User: The target is the flagellar protein FliJ from Listeria: MKGATEMNKVDEITRQINCLSEEICETENAQHQLKRTEEALVMHFHRKKKFFNSMQIYWRTGDMANRIADRILQLQREENKTMDCLAEQQTGVRRQILALEIKEDELYRARKKAWEEDE
The starting binder is a nanobody: QVQLVESGGGLVQAGGSLRLSCAASGSVSGSAEMGWYRQAPGKERELVAAITSRGRTDYADSVKGRFTISRDNAKNTVYLQMNSLKPEDTAVYYCNFARVLNPDDPDDVEDYWGKGTPVTVSS

The predicted pose of the binder on its target:
Amino acid sequence: MKGATEMNKVDEITRQINCLSEEICETENAQHQLKRTEEALVMHFHRKKKFFNSMQIYWRTGDMANRIADRILQLQREENKTMDCLAEQQTGVRRQILALEIKEDELYRARKKAWEEDE
Amino acid sequence: QVQLVESGGGLVQAGGSLRLSCAASGSVSGSAEMGWYRQAPGKERELVAAITSRGRTDYADSVKGRFTISRDNAKNTVYLQMNSLKPEDTAVYYCNFARVLNPDDPDDVEDYWGKGTPVTVSS
């Protein structure tokens, strides 16, 4: 028997919903942090490109000019790899938010069912 | 299987506006993310805006304040209102529909893509 057990079913699902809401908030905070990281990396690579472009104006020919051109190419490859990795992480966080929304929907349906069964 | 049909692209002068639409059909039930990506010639495809069934949005920094994504869940249609358009916005815009099949494994994902709709912003 178990009137107390039935009364706690809705409360237990509500507790799970609250825990899930905290996880969603934490995941949204991670998404915002990735956006800040993106902004910082854009500025980082912008500064590096500006530095090498100024050296290129000063060193127009010869071995130094060739070395500067090589470094600019290396910098572009580094930027592409870094920004691609960041985009993959951002996609993963968006997928996690979607997965958490599915779990949230399931819990709301379960709570509604438990509520209706107590009546 | 999900089919995506984009519309609303075209040629517009800088400072102008366009509204893109994407309708999803087929097995579209359940929670999904829909959104817009763009690809300019010689560049990789990048996210422009995304929206979940619950209305959570994500925007590229380059379009914040100018572009607005919205969604009609009853029609399974997503809209992108593009204002204050710049030549840098010139690209092919692709609709995306993404669904997590198992919420305990977010990497188990169905992705569907539209054919793309060209947008050209002239100066």
């Amino acid at each position: 028997m178990k009137g107390a057990t039935e009364m706690n079913k809705v409360d237990e699902i509500t507790r799970q919903i609250n825990c899930l809401s905290e996880e969603i908030c934490e995941t949204e905070n991670a998404q915002h942090q990735l956006k800040r990281t993106e902004e910082a990396l854009v500025m980082h690579f912008h500064r590096k490109k500006k530095f090498f472009n100024s050296m290129q104006i000063y060193w127009r020919t010869g071995d130094m000019a060739n070395r500067i051109a090589d470094r600019i190419l290396q910098l572009q490859r580094e930027e592409n790899k870094t920004m691609d990795c960041l985009a993959e992480q951002q996609t993963g966080v968006r997928r996690q938010i979607l997965a958490l929304e599915i779990k949230e929907d399931e819990l709301y349906r379960a709570r509604k069912k438990a509520w209706e069964e107590d009546e | 299987q999900v089919q995506l049909v984009e519309s609303g692209g075209g040629l517009v002068q800088a400072g102008g506006s366009l509204r893109l639409s994407c309708a999803a059909s087929g097995s579209v039930s359940g929670s999904a993310e829909m959104g817009w990506y763009r690809q300019a010639p010689g560049k990789e495809r990048e996210l422009v805006a995304a929206i979940t069934s619950r209305g959570r949005t994500d925007y590229a920094d380059s379009v914040k304040g100018r572009f607005t994504i919205s969604r009609d869940n009853a029609k399974n249609t997503v809209y992108l209102q593009m204002n204050s358009l710049k030549p840098e916005d010139t690209a092919v815009y692709y609709c995306n529909f993404a669904r997590v099949l198992n919420p305990d494994d977010p990497d188990d994902v169905e992705d569907y893509w539209g054919k793309g709709t060209p947008v050209t912003v002239s100066s």
Where do they meet?

Advisor: The nanobody lies against a helical face of FliJ, mainly E28 to E39 and R94 to D105, where charged side chains surround L98, A99 and I102. Numbering is sequential along each chain, with no antibody scheme. All structures and outcomes here are computed predictions, not laboratory measurements. Each design makes one substitution in the parent sequence, the best one so far, and is compared with it.

User: The binder's A98, in CDR3, only grazes the target's R95 and L98. What does A98P do?

Advisor: It gives a much poorer predicted binder, with no reliable placement on the target. Proline restricts the backbone and removes an amide hydrogen, so it may distort the base of CDR3.

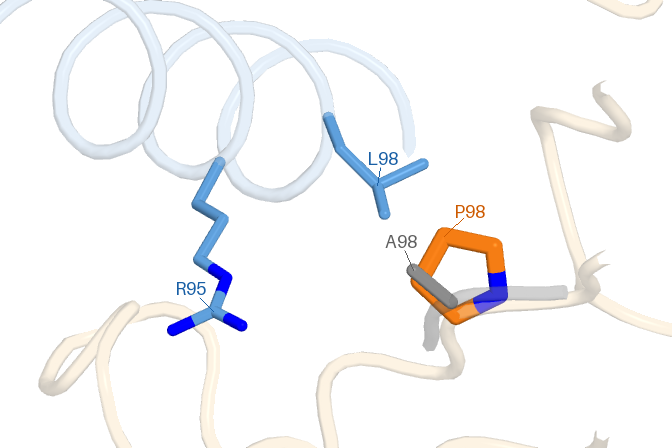
A98P beside target R95 and L98, with the old side chain gray, the new one orange and target residues blue. Each close-up shows one of several predicted models, with close polar atoms joined by dashes; the text counts only contacts that most of the models share.

User: In CDR2, R56 forms salt bridges with the target's E28 and E101 and rests against E101. What about R56N?

Advisor: This design is a far poorer predicted binder, and its position on FliJ is uncertain. Asparagine is short and neutral, so it probably cannot link the glutamates as arginine does.

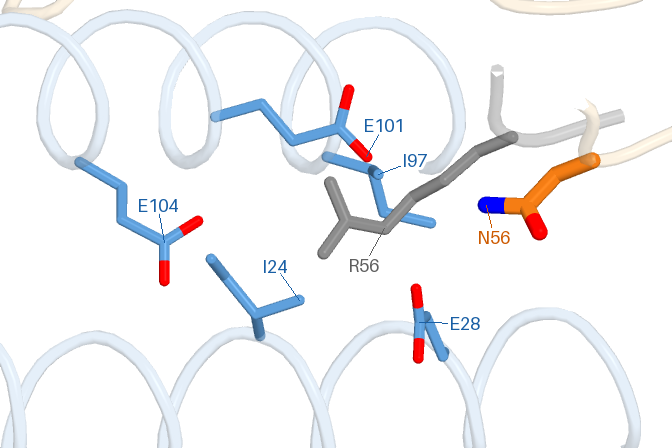
R56N with target E28, I97 and E101.

User: D58, also in CDR2, hydrogen-bonds to the target's Q31, pairs with K35 and R94, and leans on R94. How does D58E fare?

Advisor: The result is a poorer predicted binder, again without a dependable docked structure. The charge is unchanged, which suggests that the extra methylene puts the carboxylate out of place.

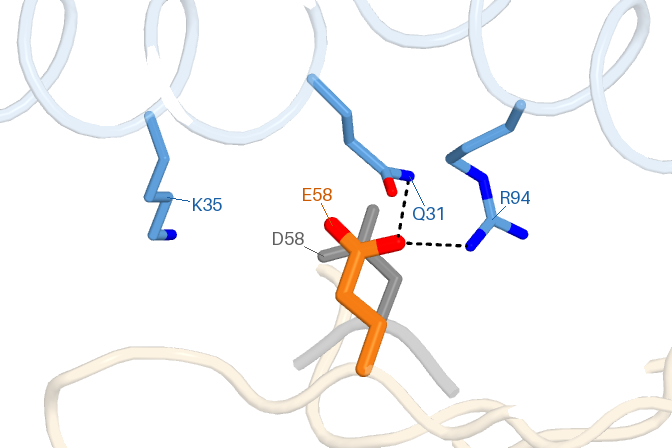
D58E with target Q31, K35 and R94.

User: S31 in CDR1 makes a hydrogen bond to the target's D105. What happens with S31A?

Advisor: It is about as good a predicted binder as the parent sequence, which stays. Alanine lightly brushes the target's L98 and I102. The binder's T52 leaves E101, and R56 shifts its packing from E101 to I97. The hydrogen bond to D105 appears dispensable.

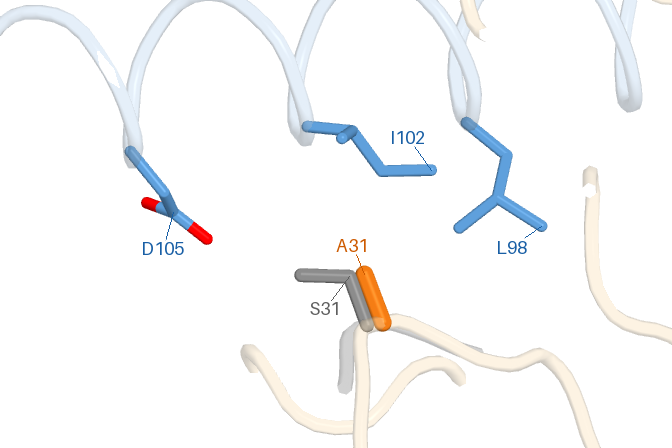
S31A with target L98, I102 and D105.

User: P103 in CDR3 sits against the target's A99, I102 and K103. And P103N?

Advisor: That makes a much poorer predicted binder, with no trustworthy arrangement of the chains. A polar amide may be a bad match for the nonpolar surface of A99 and I102, though there is no structure firm enough to confirm it.

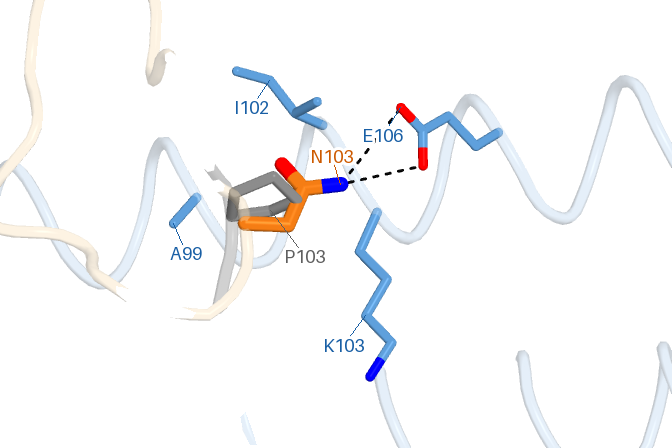
P103N with target A99, I102 and K103.

User: The binder's R99, in CDR3, has only a glancing contact with the target's L98. What comes of R99N?

Advisor: A poorer predicted binder. Asparagine makes no consistent contact with FliJ. The binder's S31 loses its bond to D105, R56 stops packing against E101, and D61 settles against E39. Since the arginine hardly meets the target, its role may be to support the loops.

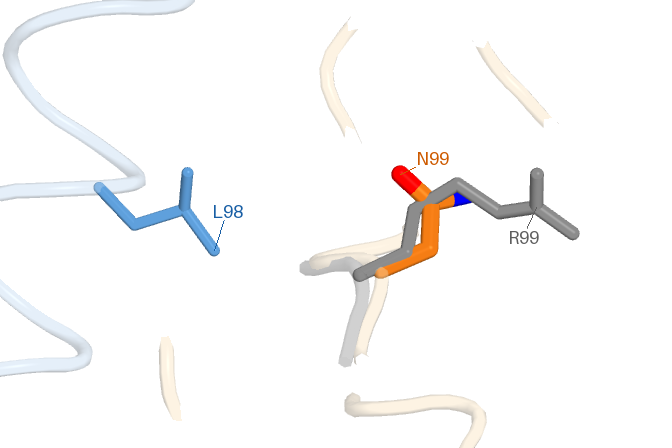
R99N near target L98.

User: S53 in CDR2 scarcely reaches the target's E101. What does S53T do?

Advisor: This one is a better predicted binder and becomes the parent sequence. Threonine has no lasting target contact itself, but its neighbors rearrange. R54 gains a hydrogen bond to the backbone of the target's E101, R56 moves its packing from E101 to I97, and T52 lets go of E101. The branched side chain may steady CDR2, an indirect effect that the contacts cannot establish.

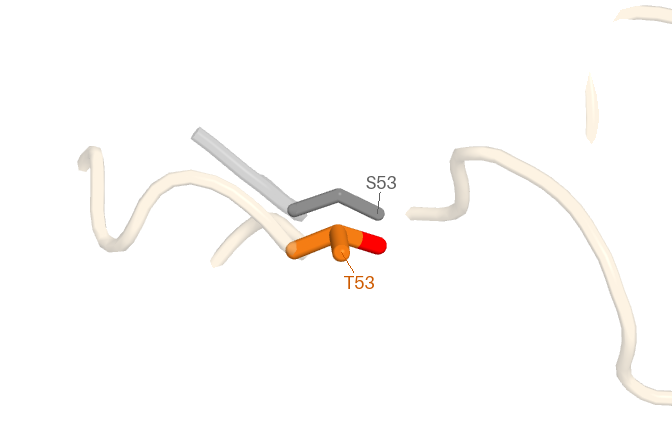
S53T, with no target residue close enough to be drawn.

User: With T53 in place, V100 in CDR3 lies against the target's L98 and A99. How about V100I?

Advisor: The design is neither a better nor a poorer predicted binder to any clear degree, so valine stays. Isoleucine keeps both contacts and also reaches the target's R95. Either branched hydrophobic side chain seems to cover this patch adequately.

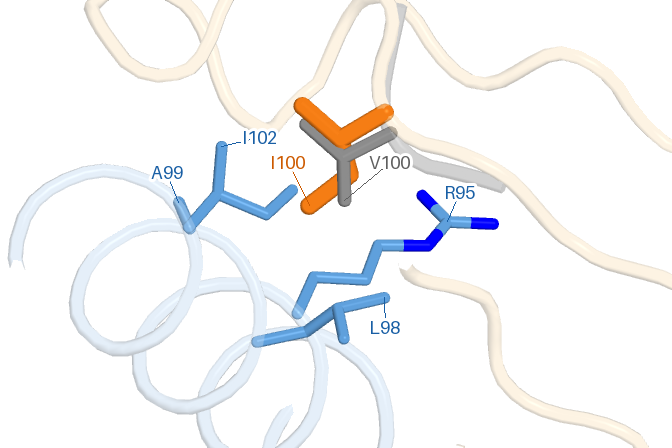
V100I with target R95, L98 and A99.

User: Back at the binder's A98, still just skimming the target's R95 and L98, what about A98E?

Advisor: It is a poorer predicted binder. Glutamate forms a salt bridge with R95, and the binder's E33 and V100 gain some packing. However, D111 loses its own bridge to R95, Y37 loses its hydrogen bond to R94, and D58 no longer leans on R94. The new pair seems to come at the expense of existing ones. Taken with the proline result, this suggests that plain alanine suits the position.

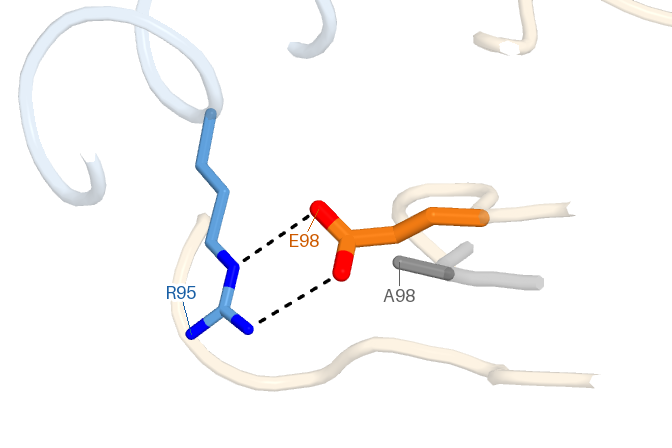
A98E with target R95.

User: D58 now pairs with the target's K35 and R94 and presses against R94. What does D58Q give?

Advisor: A far poorer predicted binder. Glutamine hydrogen-bonds to the target's Q31 but makes neither salt bridge. The binder's Y59 loses its backbone bond to K35, R54 loses its bond to the E101 backbone, and T52 and R56 settle back against E101. Glutamine shares glutamate's extra length and also lacks the charge, which may explain the larger setback.

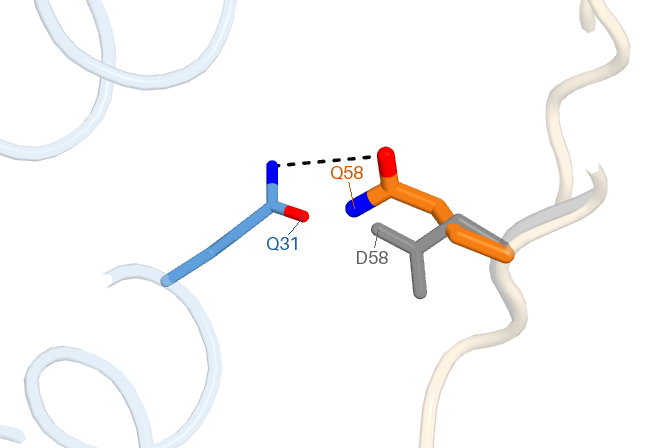
D58Q with target Q31, the old binder laid onto the new pose.

User: And D58T, replacing that same aspartate between the target's K35 and R94?

Advisor: As a predicted binder it is roughly level with the parent sequence, so aspartate is kept. Threonine gives up the salt bridges but still rests on R94, while the binder's D61 picks up a bridge to K35. Across these replacements, a short side chain appears to matter more than charge, perhaps because D61 can compensate.

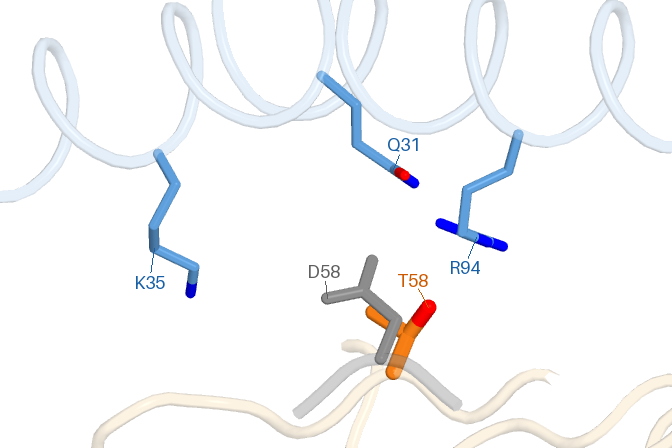
D58T with target Q31, K35 and R94.

User: The binder's P103 currently contacts the target's I102 and K103. What happens with P103G?

Advisor: The substitution yields a better predicted binder, and the parent sequence now carries both T53 and G103. Glycine only skims the target's A99, I102 and K103, and the new contacts appear elsewhere. The binder's S31 hydrogen-bonds to the backbone of L98, and both S31 and T52 nestle against that leucine. Removing the ring may let the other loops approach more closely, which asparagine's side chain might obstruct.

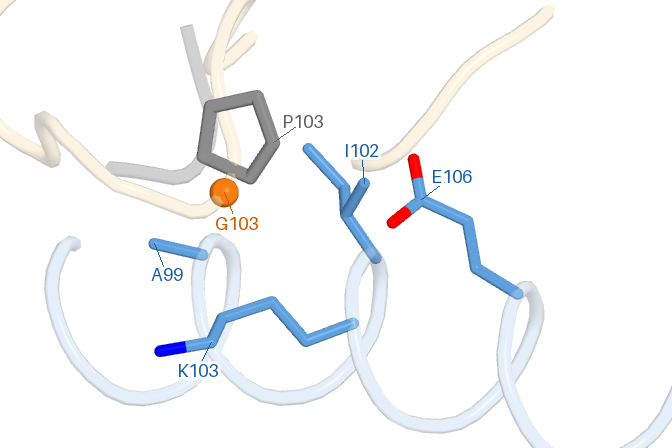
P103G with target A99, I102 and K103.

User: Further along CDR3, P106 lies against the target's R95, Q96 and A99. What about P106Q?

Advisor: Here the design is a much poorer predicted binder, with no credible binding position. This proline probably supplies both a compact nonpolar surface and a fixed bend in the loop, and flexible, polar glutamine offers neither.

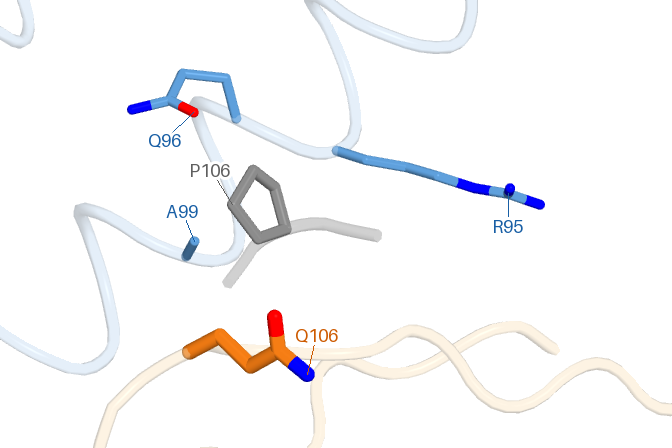
P106Q with target R95, Q96 and A99, the variant laid onto the earlier design's pose.

User: The binder's G103 makes only faint contact with the target's A99, I102 and K103. How does G103R do?

Advisor: It comes out a poorer predicted binder. Arginine lies along the target's I102, K103 and E106 and forms a salt bridge with E106, but brings its positive charge close to K103. The binder's S31 and T52 leave L98 and return to D105 and E101, respectively. Bulk here seems to undo the closer fit that glycine allows, and repulsion may add to the cost.

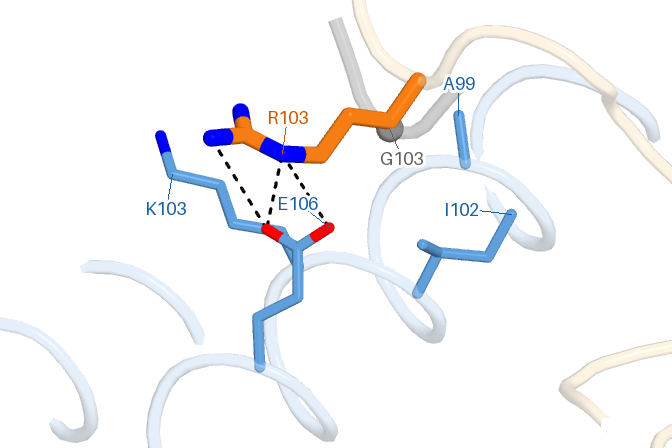
G103R with target I102, K103 and E106.

User: R56 still bridges the target's E28 and E101, and now rests on I97. What does R56W do?

Advisor: Tryptophan makes it a far poorer predicted binder. The ring lies against E28 and I97 and hydrogen-bonds to E28, but the salt bridges are gone. The binder's S31 gains a bond to E101, while R54 loses its links to the E101 backbone and D105, and D111 parts from R95. As with asparagine, a neutral side chain apparently cannot replace a long, positive one between these glutamates.

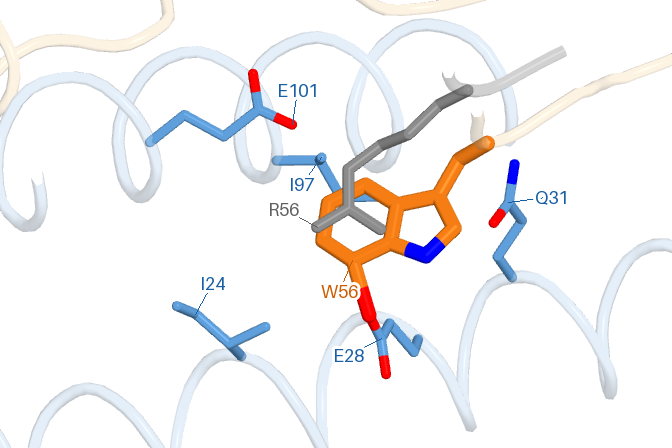
R56W with target E28, I97 and E101.

User: The binder's S31 now bonds to the backbone of the target's L98 and sits against L98 and I102. What about S31K?

Advisor: This is a much poorer predicted binder than the parent sequence. Lysine forms a salt bridge with the target's D105 but abandons L98 and I102, and the binder's R54 loses its bond to the E101 backbone. Since alanine is tolerated in the starting sequence, the likely requirement is a small residue that fits close to the helix.

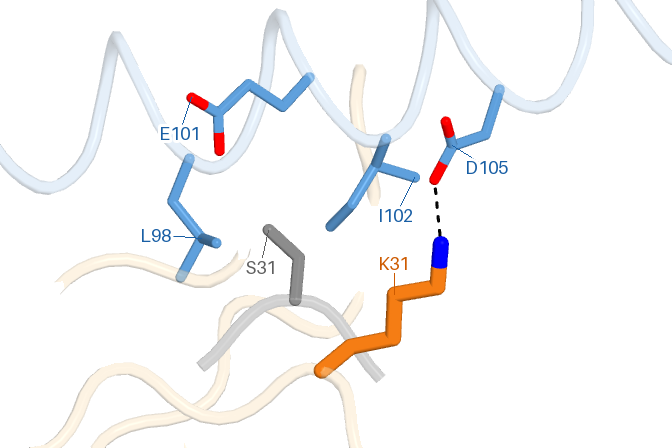
S31K with target L98, I102 and D105.

User: Which design is best overall?

Advisor: The one carrying S53T and P103G. It is a far better predicted binder than the starting nanobody, though the modelled interface is only moderately certain.

Its sequence is: QVQLVESGGGLVQAGGSLRLSCAASGSVSGSAEMGWYRQAPGKERELVAAITTRGRTDYADSVKGRFTISRDNAKNTVYLQMNSLKPEDTAVYYCNFARVLNGDDPDDVEDYWGKGTPVTVSS

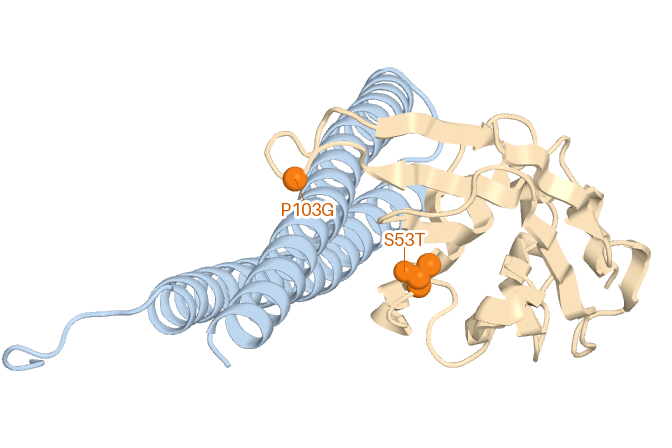
The final complex, with the target pale blue, the binder pale orange and the side chains that differ from the start as orange spheres.

User: What does this target want from a binder?

Advisor: The predictions favor close, compact packing over the target's L98, A99 and I102, with complementary charges around it. On the binder, that means a small residue at 31, valine or isoleucine at 100, and proline at 106. Glycine at 103 and threonine at 53 appear to help indirectly, through the fit of other residues.

The target's acidic E28, E101, E104 and D105 are met by the binder's R54 and R56, and both neutral replacements tried at 56 fare badly. The basic K35, R94 and R95 are met by the binder's D58, E33 and D111, with Y37 also bonding to R94. Position 58 favors a short side chain, either aspartate or threonine.

The predictions argue against longer residues at binder positions 31 and 58, asparagine or arginine at 103, and replacing A98 or R99 simply because they hardly meet the target. They also warn against adding a salt bridge at the cost of the surrounding fit: E98, R103 and K31 each make one, yet each gives a poorer predicted binder.